# Variants of a minibinder against a Salmonella DUF4222 protein

The target is a DUF4222 domain-containing protein from *Salmonella enterica*.

Target sequence: MFSLVQRGQLYADDNGWPVTVYDCSVCRVVCRREDGRLRSVPIREFSHRFERLEHQEYRQIKAEMEQEKHLKTLRALRGSEYEKQSRGFA

Starting binder sequence: SLEAILRARLKARVGILRARRGIRRARRAGSPGAAARIARLTIEEEYYKRAHRRLNRLILREVLQ

In silico complex, binder last:
Amino acid sequence: MFSLVQRGQLYADDNGWPVTVYDCSVCRVVCRREDGRLRSVPIREFSHRFERLEHQEYRQIKAEMEQEKHLKTLRALRGSEYEKQSRGFA
Amino acid sequence: SLEAILRARLKARVGILRARRGIRRARRAGSPGAAARIARLTIEEEYYKRAHRRLNRLILREVLQ
Repeated sequence: MFSLVQRGQLYADDNGWPVTVYDCSVCRVVCRREDGRLRSVPIREFSHRFERLEHQEYRQIKAEMEQEKHLKTLRALRGSEYEKQSRGFA
Repeated sequence: SLEAILRARLKARVGILRARRGIRRARRAGSPGAAARIARLTIEEEYYKRAHRRLNRLILREVLQ
């Protein structure tokens, strides 16, 4: 027996990123992404492609997302400093 | 190469999630084939867990370089 989709439930989207069910209707599920943006998904696609998350799984994914964000920021800053030093001697 | 490593880590995470979900579903179903399916999915989960750990080590190497 399968659970009904309900507001507040945690799912992983088709790329593995966490979403929260914001609202659902007979034909669509509206999910809130971690960045706050809403995504409307047809309920057939949602049922086939999204995976229900346990809280432990959610925490793991969120920790990895924060790490990736920080790594990308550090890489961008290092790239900017390198470019500035190369140009700055002009 | 960091972007490729991060993408691969995401794929490994998806593999872990799908294997775990499949195991839970097979346990609930209890059909005659469930034990064999659980065994196969357990091997798949372990494969993806190993890949995930290796990719985490590669990320650290890239960052510390």

All structures and binding effects described here are computed, and however reasonable they seem, none has been measured.

## Trial 1: Arg9→Ser

Arg9, on the binder's first helix, lies against target Glu64, hydrogen-bonds to Gln67 and forms a salt bridge with Glu68. Binding is examined for the Arg9→Ser variant, and the predicted result is a large loss relative to the starting design, which remains the running best. The variant cannot be placed reliably on the target, so its contacts are unknown. Serine probably lacks the reach and charge to engage this acidic stretch of helix.

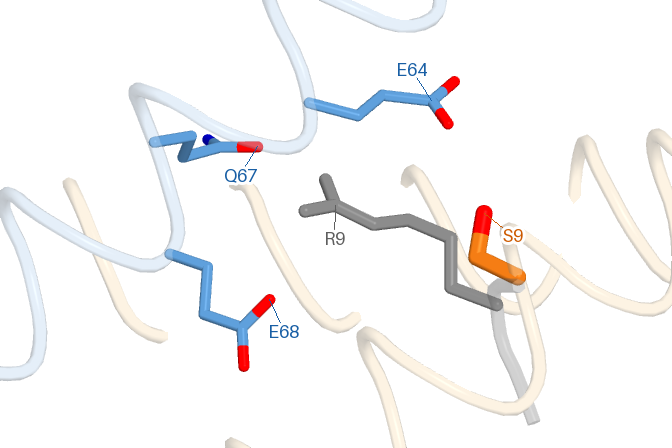
Arg9→Ser, with the old side chain in gray, the new one in orange and target Glu64, Gln67 and Glu68 in blue. Here and below, any dashes link polar atoms that lie close in one sampled model; the text follows the consensus of the predictions, so the two can differ.

## Trial 2: Leu10→Arg

Binder Leu10, also on the first helix, rests on target Trp17. Carrying Leu10→Arg, the modelled complex appears more stable than the running best, and the change is kept. Arginine retains the Trp17 contact and adds a salt bridge to target Glu68, while binder Arg13 gains a hydrogen bond to target Gln60. The site seems to suit a side chain that can lie along the aromatic ring and end in a polar group.

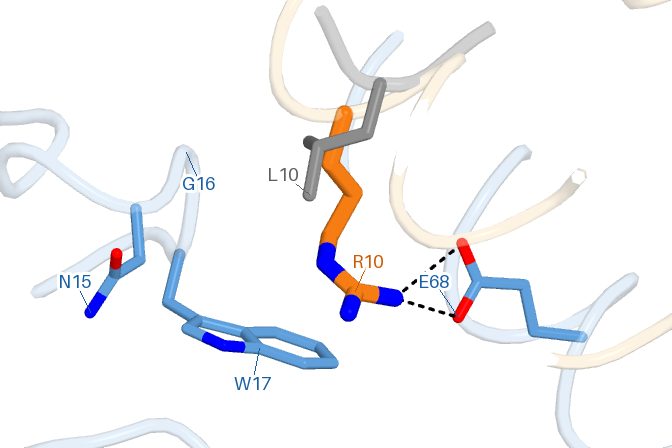
Leu10→Arg beside target Asn15, Gly16, Trp17 and Glu68.

## Trial 3: Arg9→Asn/Glu62→Asp

Binder Arg9 engages target Glu64, Gln67 and Glu68, while Glu62, on the binder's second helix, pairs with target Arg75. The predicted verdict on Arg9→Asn/Glu62→Asp is reduced binding, and neither change is kept.

Asn9 makes no lasting contact, whereas Asp62 lies against Arg75 and preserves the salt bridge. Binder Leu6 picks up target Lys72, and binder Arg13 moves its hydrogen bond from target Gln60 to the Gly16 backbone. Losing Arg9 is the likelier cause, although the changes are not separated.

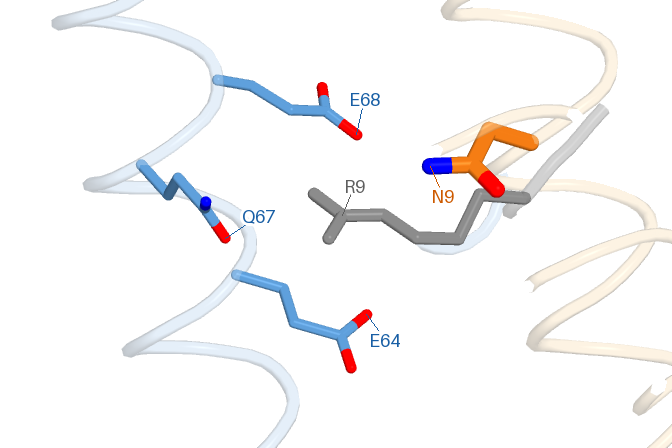
Arg9→Asn beside target Glu64, Gln67 and Glu68.

## Trial 4: Arg9→His/Val63→Tyr

Binder Arg9, which spans target Glu64, Gln67 and Glu68, is replaced together with Val63, a second-helix residue touching target Leu71. The computed outcome of Arg9→His/Val63→Tyr is a loss of binding, so the running best stands.

His9 keeps only the contact with Glu64, and binder Arg13 loses its bond to target Gln60. Tyr63 spreads over target Gln67, His70, Leu71 and Leu74 and hydrogen-bonds to the Gln67 backbone. This broader contact apparently cannot replace the polar interactions of Arg9, though the effect of tyrosine alone is unknown.

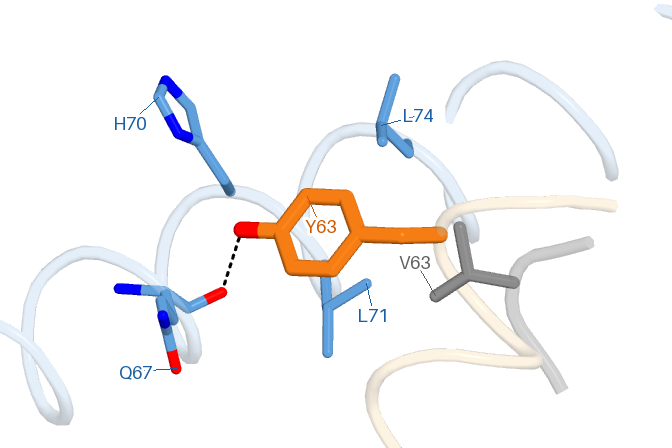
Val63→Tyr beside target Gln67, His70, Leu71 and Leu74, with the old binder superimposed on the new pose.

## Trial 5: Glu3→Gln

Glu3, near the binder's N terminus, only grazes target Lys72. When binding is examined for the Glu3→Gln variant, the prediction is parity with the running best, and Glu3 stays. Glutamine brushes Lys72 just as lightly, suggesting that charge matters little at this edge of the interface.

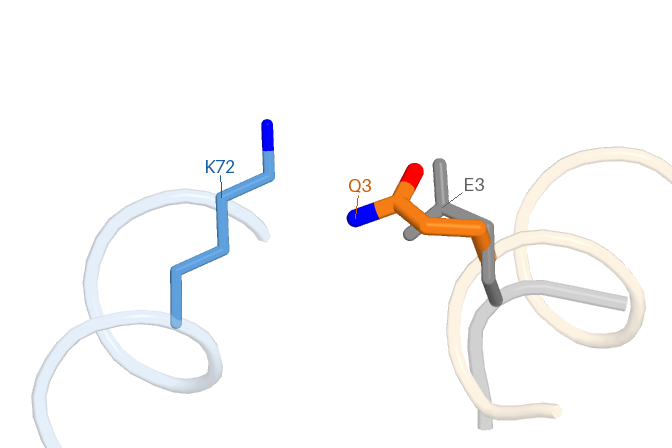
Glu3→Gln beside target Lys72.

## Trial 6: Arg21→Lys/Leu64→Glu

On the binder's first helix, Arg21 forms a salt bridge with target Glu51 and hydrogen-bonds to the backbone of Ser47 and Phe50. Binder Leu64, on the second helix, has no consistent partner. With Arg21→Lys/Leu64→Glu, the modelled complex appears about as stable as the running best, and the pair is set aside.

Lys21 keeps the Glu51 bridge and the Ser47 bond but not the bond to Phe50, and the binder's new Glu64 stays unengaged. Lysine seems an adequate substitute here.

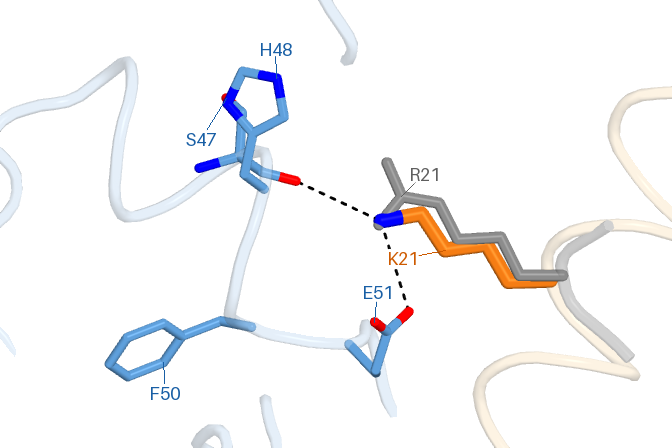
Arg21→Lys beside target Ser47, His48, Phe50 and Glu51.

## Trial 7: Arg13→Trp/Leu17→His

Midway along the first helix, binder Arg13 touches target Ile61, hydrogen-bonds to Gln60 and pairs with Glu64. Binder Leu17, a turn away, contacts target Leu53 and Glu57. The verdict on Arg13→Trp/Leu17→His is sharply reduced predicted binding, and both changes are dropped.

Trp13 contacts target Ala12, Gly16, Leu53 and Ile61 and keeps the Gln60 bond. His17 hydrogen-bonds to Glu57 but leaves Leu53, and binder Arg9 gains a salt bridge with target Glu64. These contacts do not readily explain the loss. The bulk of tryptophan, the polarity of histidine or both may be responsible.

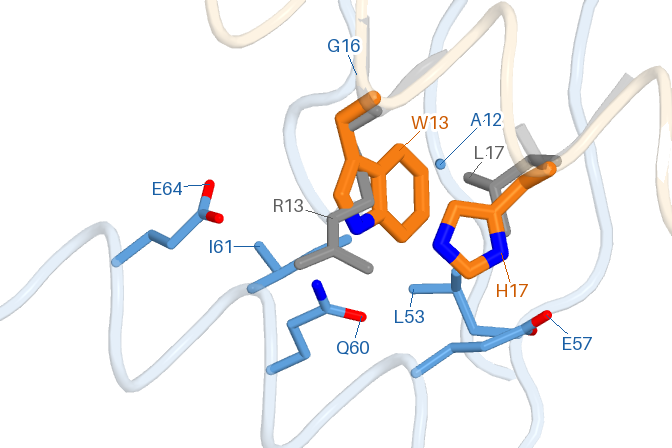
Arg13→Trp/Leu17→His among target Ala12, Gly16, Leu53, Glu57, Gln60, Ile61 and Glu64.

## Trial 8: Arg10→Met

Binder Arg10 lies on target Trp17 and pairs with Glu68. The expected outcome of Arg10→Met is a loss of binding, so arginine is retained. Methionine still covers Trp17, but the salt bridge disappears, as does the bond from binder Arg13 to target Gln60. Like the original leucine, it offers only a nonpolar surface, which is apparently less suitable here.

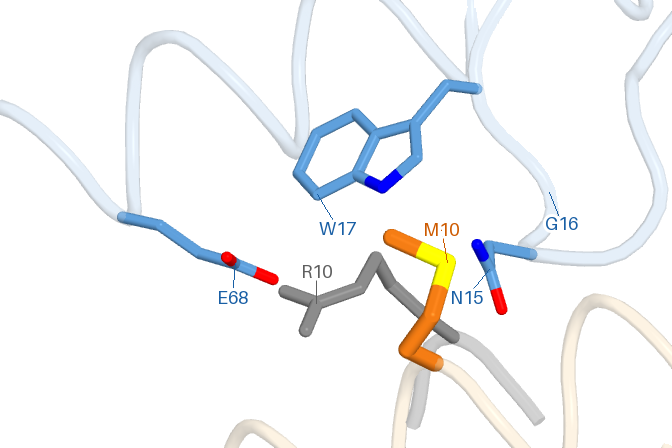
Arg10→Met beside target Asn15, Gly16, Trp17 and Glu68.

## Trial 9: Glu62→Pro

Near the end of the second helix, binder Glu62 forms a salt bridge with target Arg75. Binding is computed for the Glu62→Pro variant, and the result is roughly level with the running best, which stands. Proline has no persistent target contact, and binder Val63 parts from target Leu71. This end of the binder probably contributes little, since it tolerates even a residue that tends to disrupt helices.

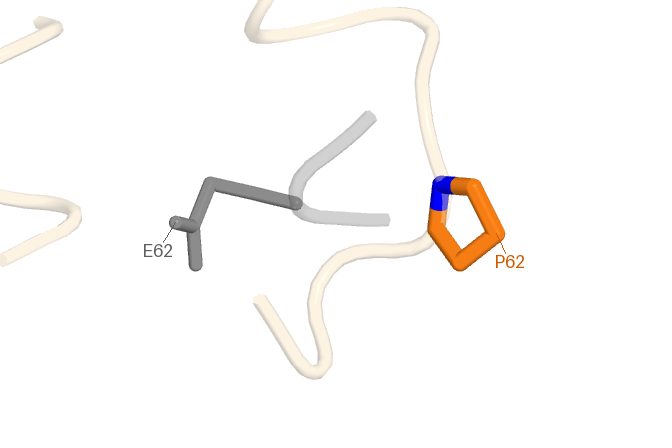
Glu62→Pro, with the old binder superimposed on the new pose and no target residue near enough to draw.

## Trial 10: Arg21→Tyr

Binder Arg21 pairs with target Glu51 and bonds to the backbone of Ser47 and Phe50. Carrying Arg21→Tyr, the predicted complex appears about as stable as the running best, and the change is not adopted. Tyrosine gives up those polar interactions and settles against target Glu51 and Arg52. Either ring packing compensates, or the position has little influence.

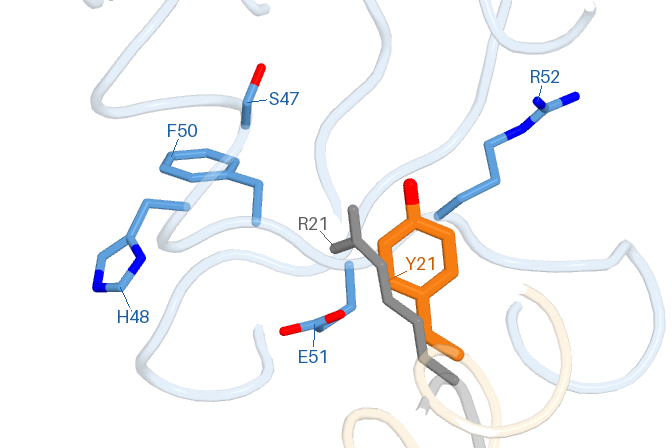
Arg21→Tyr beside target Ser47, His48, Phe50, Glu51 and Arg52.

## Trial 11: Arg13→Leu

Binder Arg13 lies over target Ile61, with a hydrogen bond to Gln60 and a salt bridge to Glu64. The computed verdict on Arg13→Leu is improved binding, and this variant becomes the running best.

Leucine sits against Ile61 and Glu64. Binder Arg9 switches its salt bridge from target Glu68 to Glu64, and binder Leu2 and Leu6 reach target Lys72. Meanwhile, binder Leu17 leaves target Leu53, and binder Arg20 loses its bridge to target Glu57. A compact aliphatic side chain plausibly fits Ile61 better, although the surrounding rearrangement may also contribute.

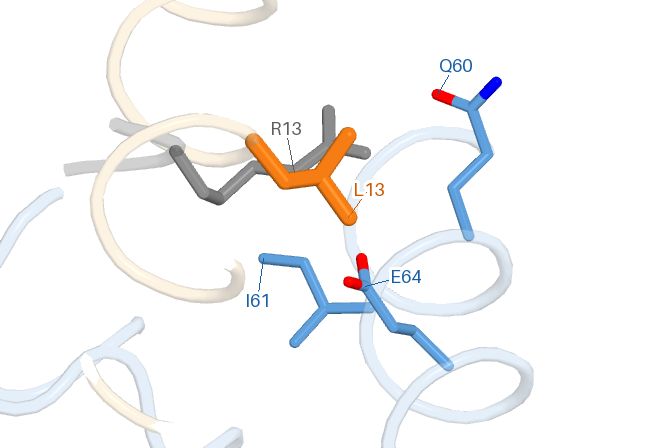
Arg13→Leu beside target Gln60, Ile61 and Glu64.

## Trial 12: Arg7→Thr/Arg20→Gln

On the binder's first helix, Arg7 touches target Asn15, while Arg20 now lacks a regular partner. The predicted outcome of Arg7→Thr/Arg20→Gln is a gain in binding, and both changes are carried forward.

Thr7 still touches Asn15, and Gln20 remains unengaged. Binder Arg10 shifts its packing from target Glu68 to Ile61 while keeping the salt bridge. These small differences do not clearly explain the gain, and neither change can be credited alone. Reduced repulsion along an arginine-rich helix is one possibility.

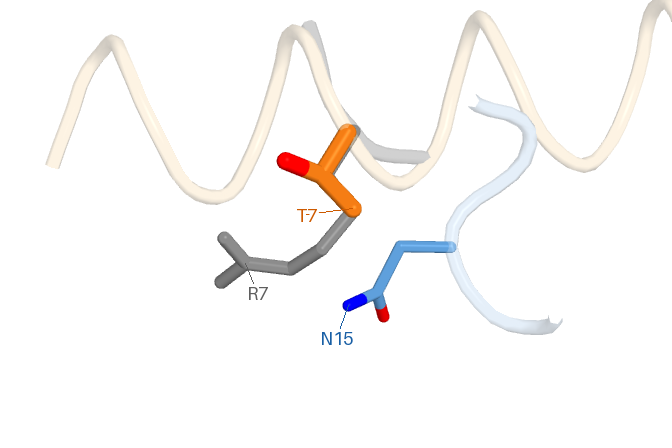
Arg7→Thr beside target Asn15.

## Trial 13: Leu6→Phe

Leu6, early in the binder's first helix, rests against target Glu68 and Lys72. Modelled binding for the Leu6→Phe variant is on a par with the running best, so leucine stays. The ring also reaches target Leu71, but binder Ile59 loses that same residue and binder Leu2 loses Lys72. The larger side chain seems merely to redistribute the packing.

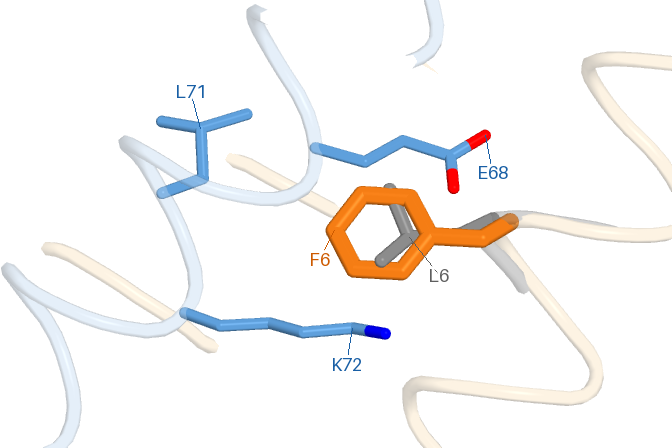
Leu6→Phe beside target Glu68, Leu71 and Lys72.

## Trial 14: Arg10→Gln

Binder Arg10 now contacts target Gly16, Trp17, Ile61 and Met65, bonds to the Asn15 backbone and pairs with Glu68. With Arg10→Gln, the computed complex appears about as stable as the running best, and Arg10 remains.

Glutamine stays on Gly16 and Trp17 and hydrogen-bonds to the Gly16 backbone. Binder Val14 moves from target Glu51 to Gly16, while binder Leu2 and Arg21 lose target Lys72 and Glu54, respectively. Since leucine and methionine trail arginine, albeit in an earlier background, hydrogen bonding may matter more here than charge.

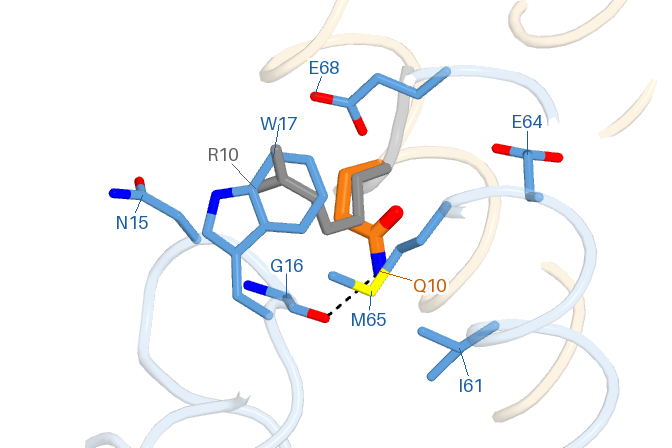
Arg10→Gln among target Asn15, Gly16, Trp17, Ile61, Glu64, Met65 and Glu68.

## Trial 15: Leu17→Arg

Binder Leu17 lies against target Glu57 and Ile61. The predicted verdict on Leu17→Arg is greatly reduced binding, and the change is rejected. Arginine keeps both contacts and adds a salt bridge to target Glu64. However, binder Arg9, Arg10 and Lys11 lose their packing against target Glu64, Ile61 and Asn15, respectively. The long, charged side chain may compete with Arg9 and be costly to bury beside Ile61.

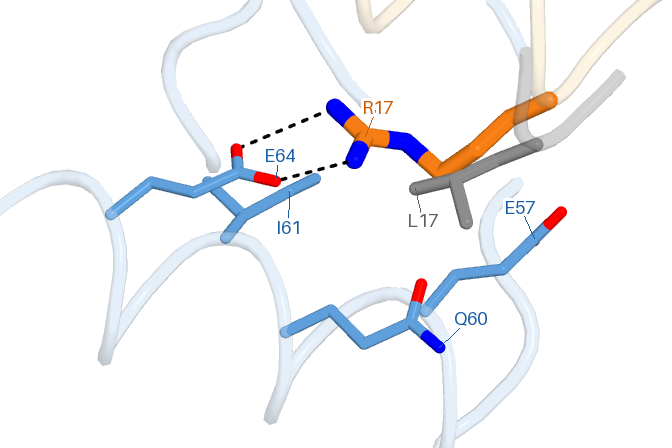
Leu17→Arg beside target Glu57, Gln60, Ile61 and Glu64.

## Trial 16: Leu6→Phe/Leu17→Arg

Binder Leu6 touches target Glu68 and Lys72, and binder Leu17 touches target Glu57 and Ile61. The modelled outcome of Leu6→Phe/Leu17→Arg is a large loss of binding, and neither change is kept.

Phe6 again adds target Leu71, while Arg17 stays on Glu57, leaves Ile61 and hydrogen-bonds to target Gln60. Among other shifts, binder Arg9 regains its bridge to Glu68, and binder Arg21 loses packing against target Glu54 and Glu57. The single changes in trials 13 and 15 point to Arg17 as the cause.

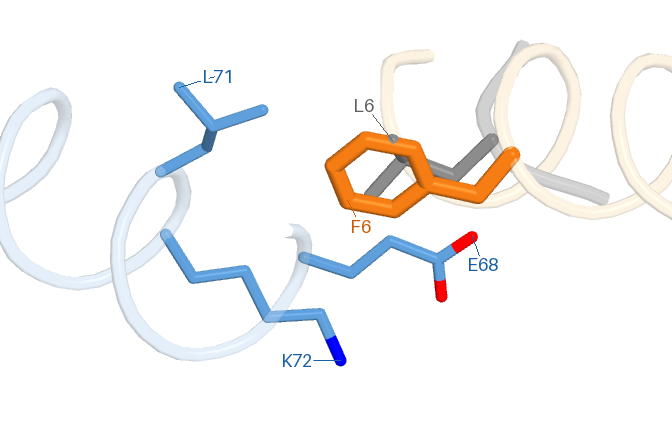
Leu6→Phe in the double variant, beside target Glu68, Leu71 and Lys72.

## Overall best: Arg7→Thr/Leu10→Arg/Arg13→Leu/Arg20→Gln

The design from trial 12 is the overall best. It is predicted to bind far better than the starting design, and its interface is modelled with confidence.

Final binder sequence: SLEAILTARRKALVGILRAQRGIRRARRAGSPGAAARIARLTIEEEYYKRAHRRLNRLILREVLQ

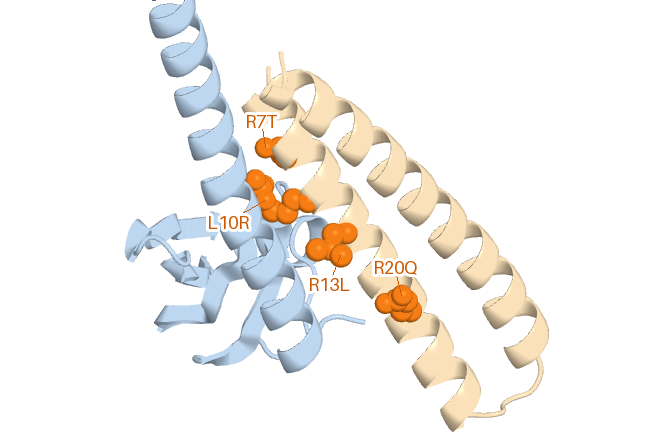
The whole final complex, with the target in pale blue, the binder in pale orange and side chains that differ from the start as orange spheres.

## What the target wants from a binder

The predictions favor a binder helix laid along the target helix from Glu57 to Arg75 and against the neighboring Asn15 to Trp17 segment, with binder positions 9, 10, 13 and 17 carrying the interface. Position 9 does best with arginine, which reaches target Gln67 and the glutamates near it. Position 10 favors a long hydrogen-bonding side chain, arginine or glutamine, over target Trp17. Positions 13 and 17 favor leucines around target Ile61. Neutral polar residues at 7 and 20 are favored as a pair.

Binder positions 3, 6, 21 and 62 tolerate the single changes tried. Binder Arg18, Arg24 and Arg25 form modelled salt bridges with the target's acidic patch of Glu51, Glu54 and Glu57, but their importance is untested.

The predictions argue against shorter side chains at binder position 9, purely nonpolar ones at 10, arginine at 17, and tryptophan at 13 combined with histidine at 17. Around target Ile61, they favor compact hydrophobic packing over an extra salt bridge.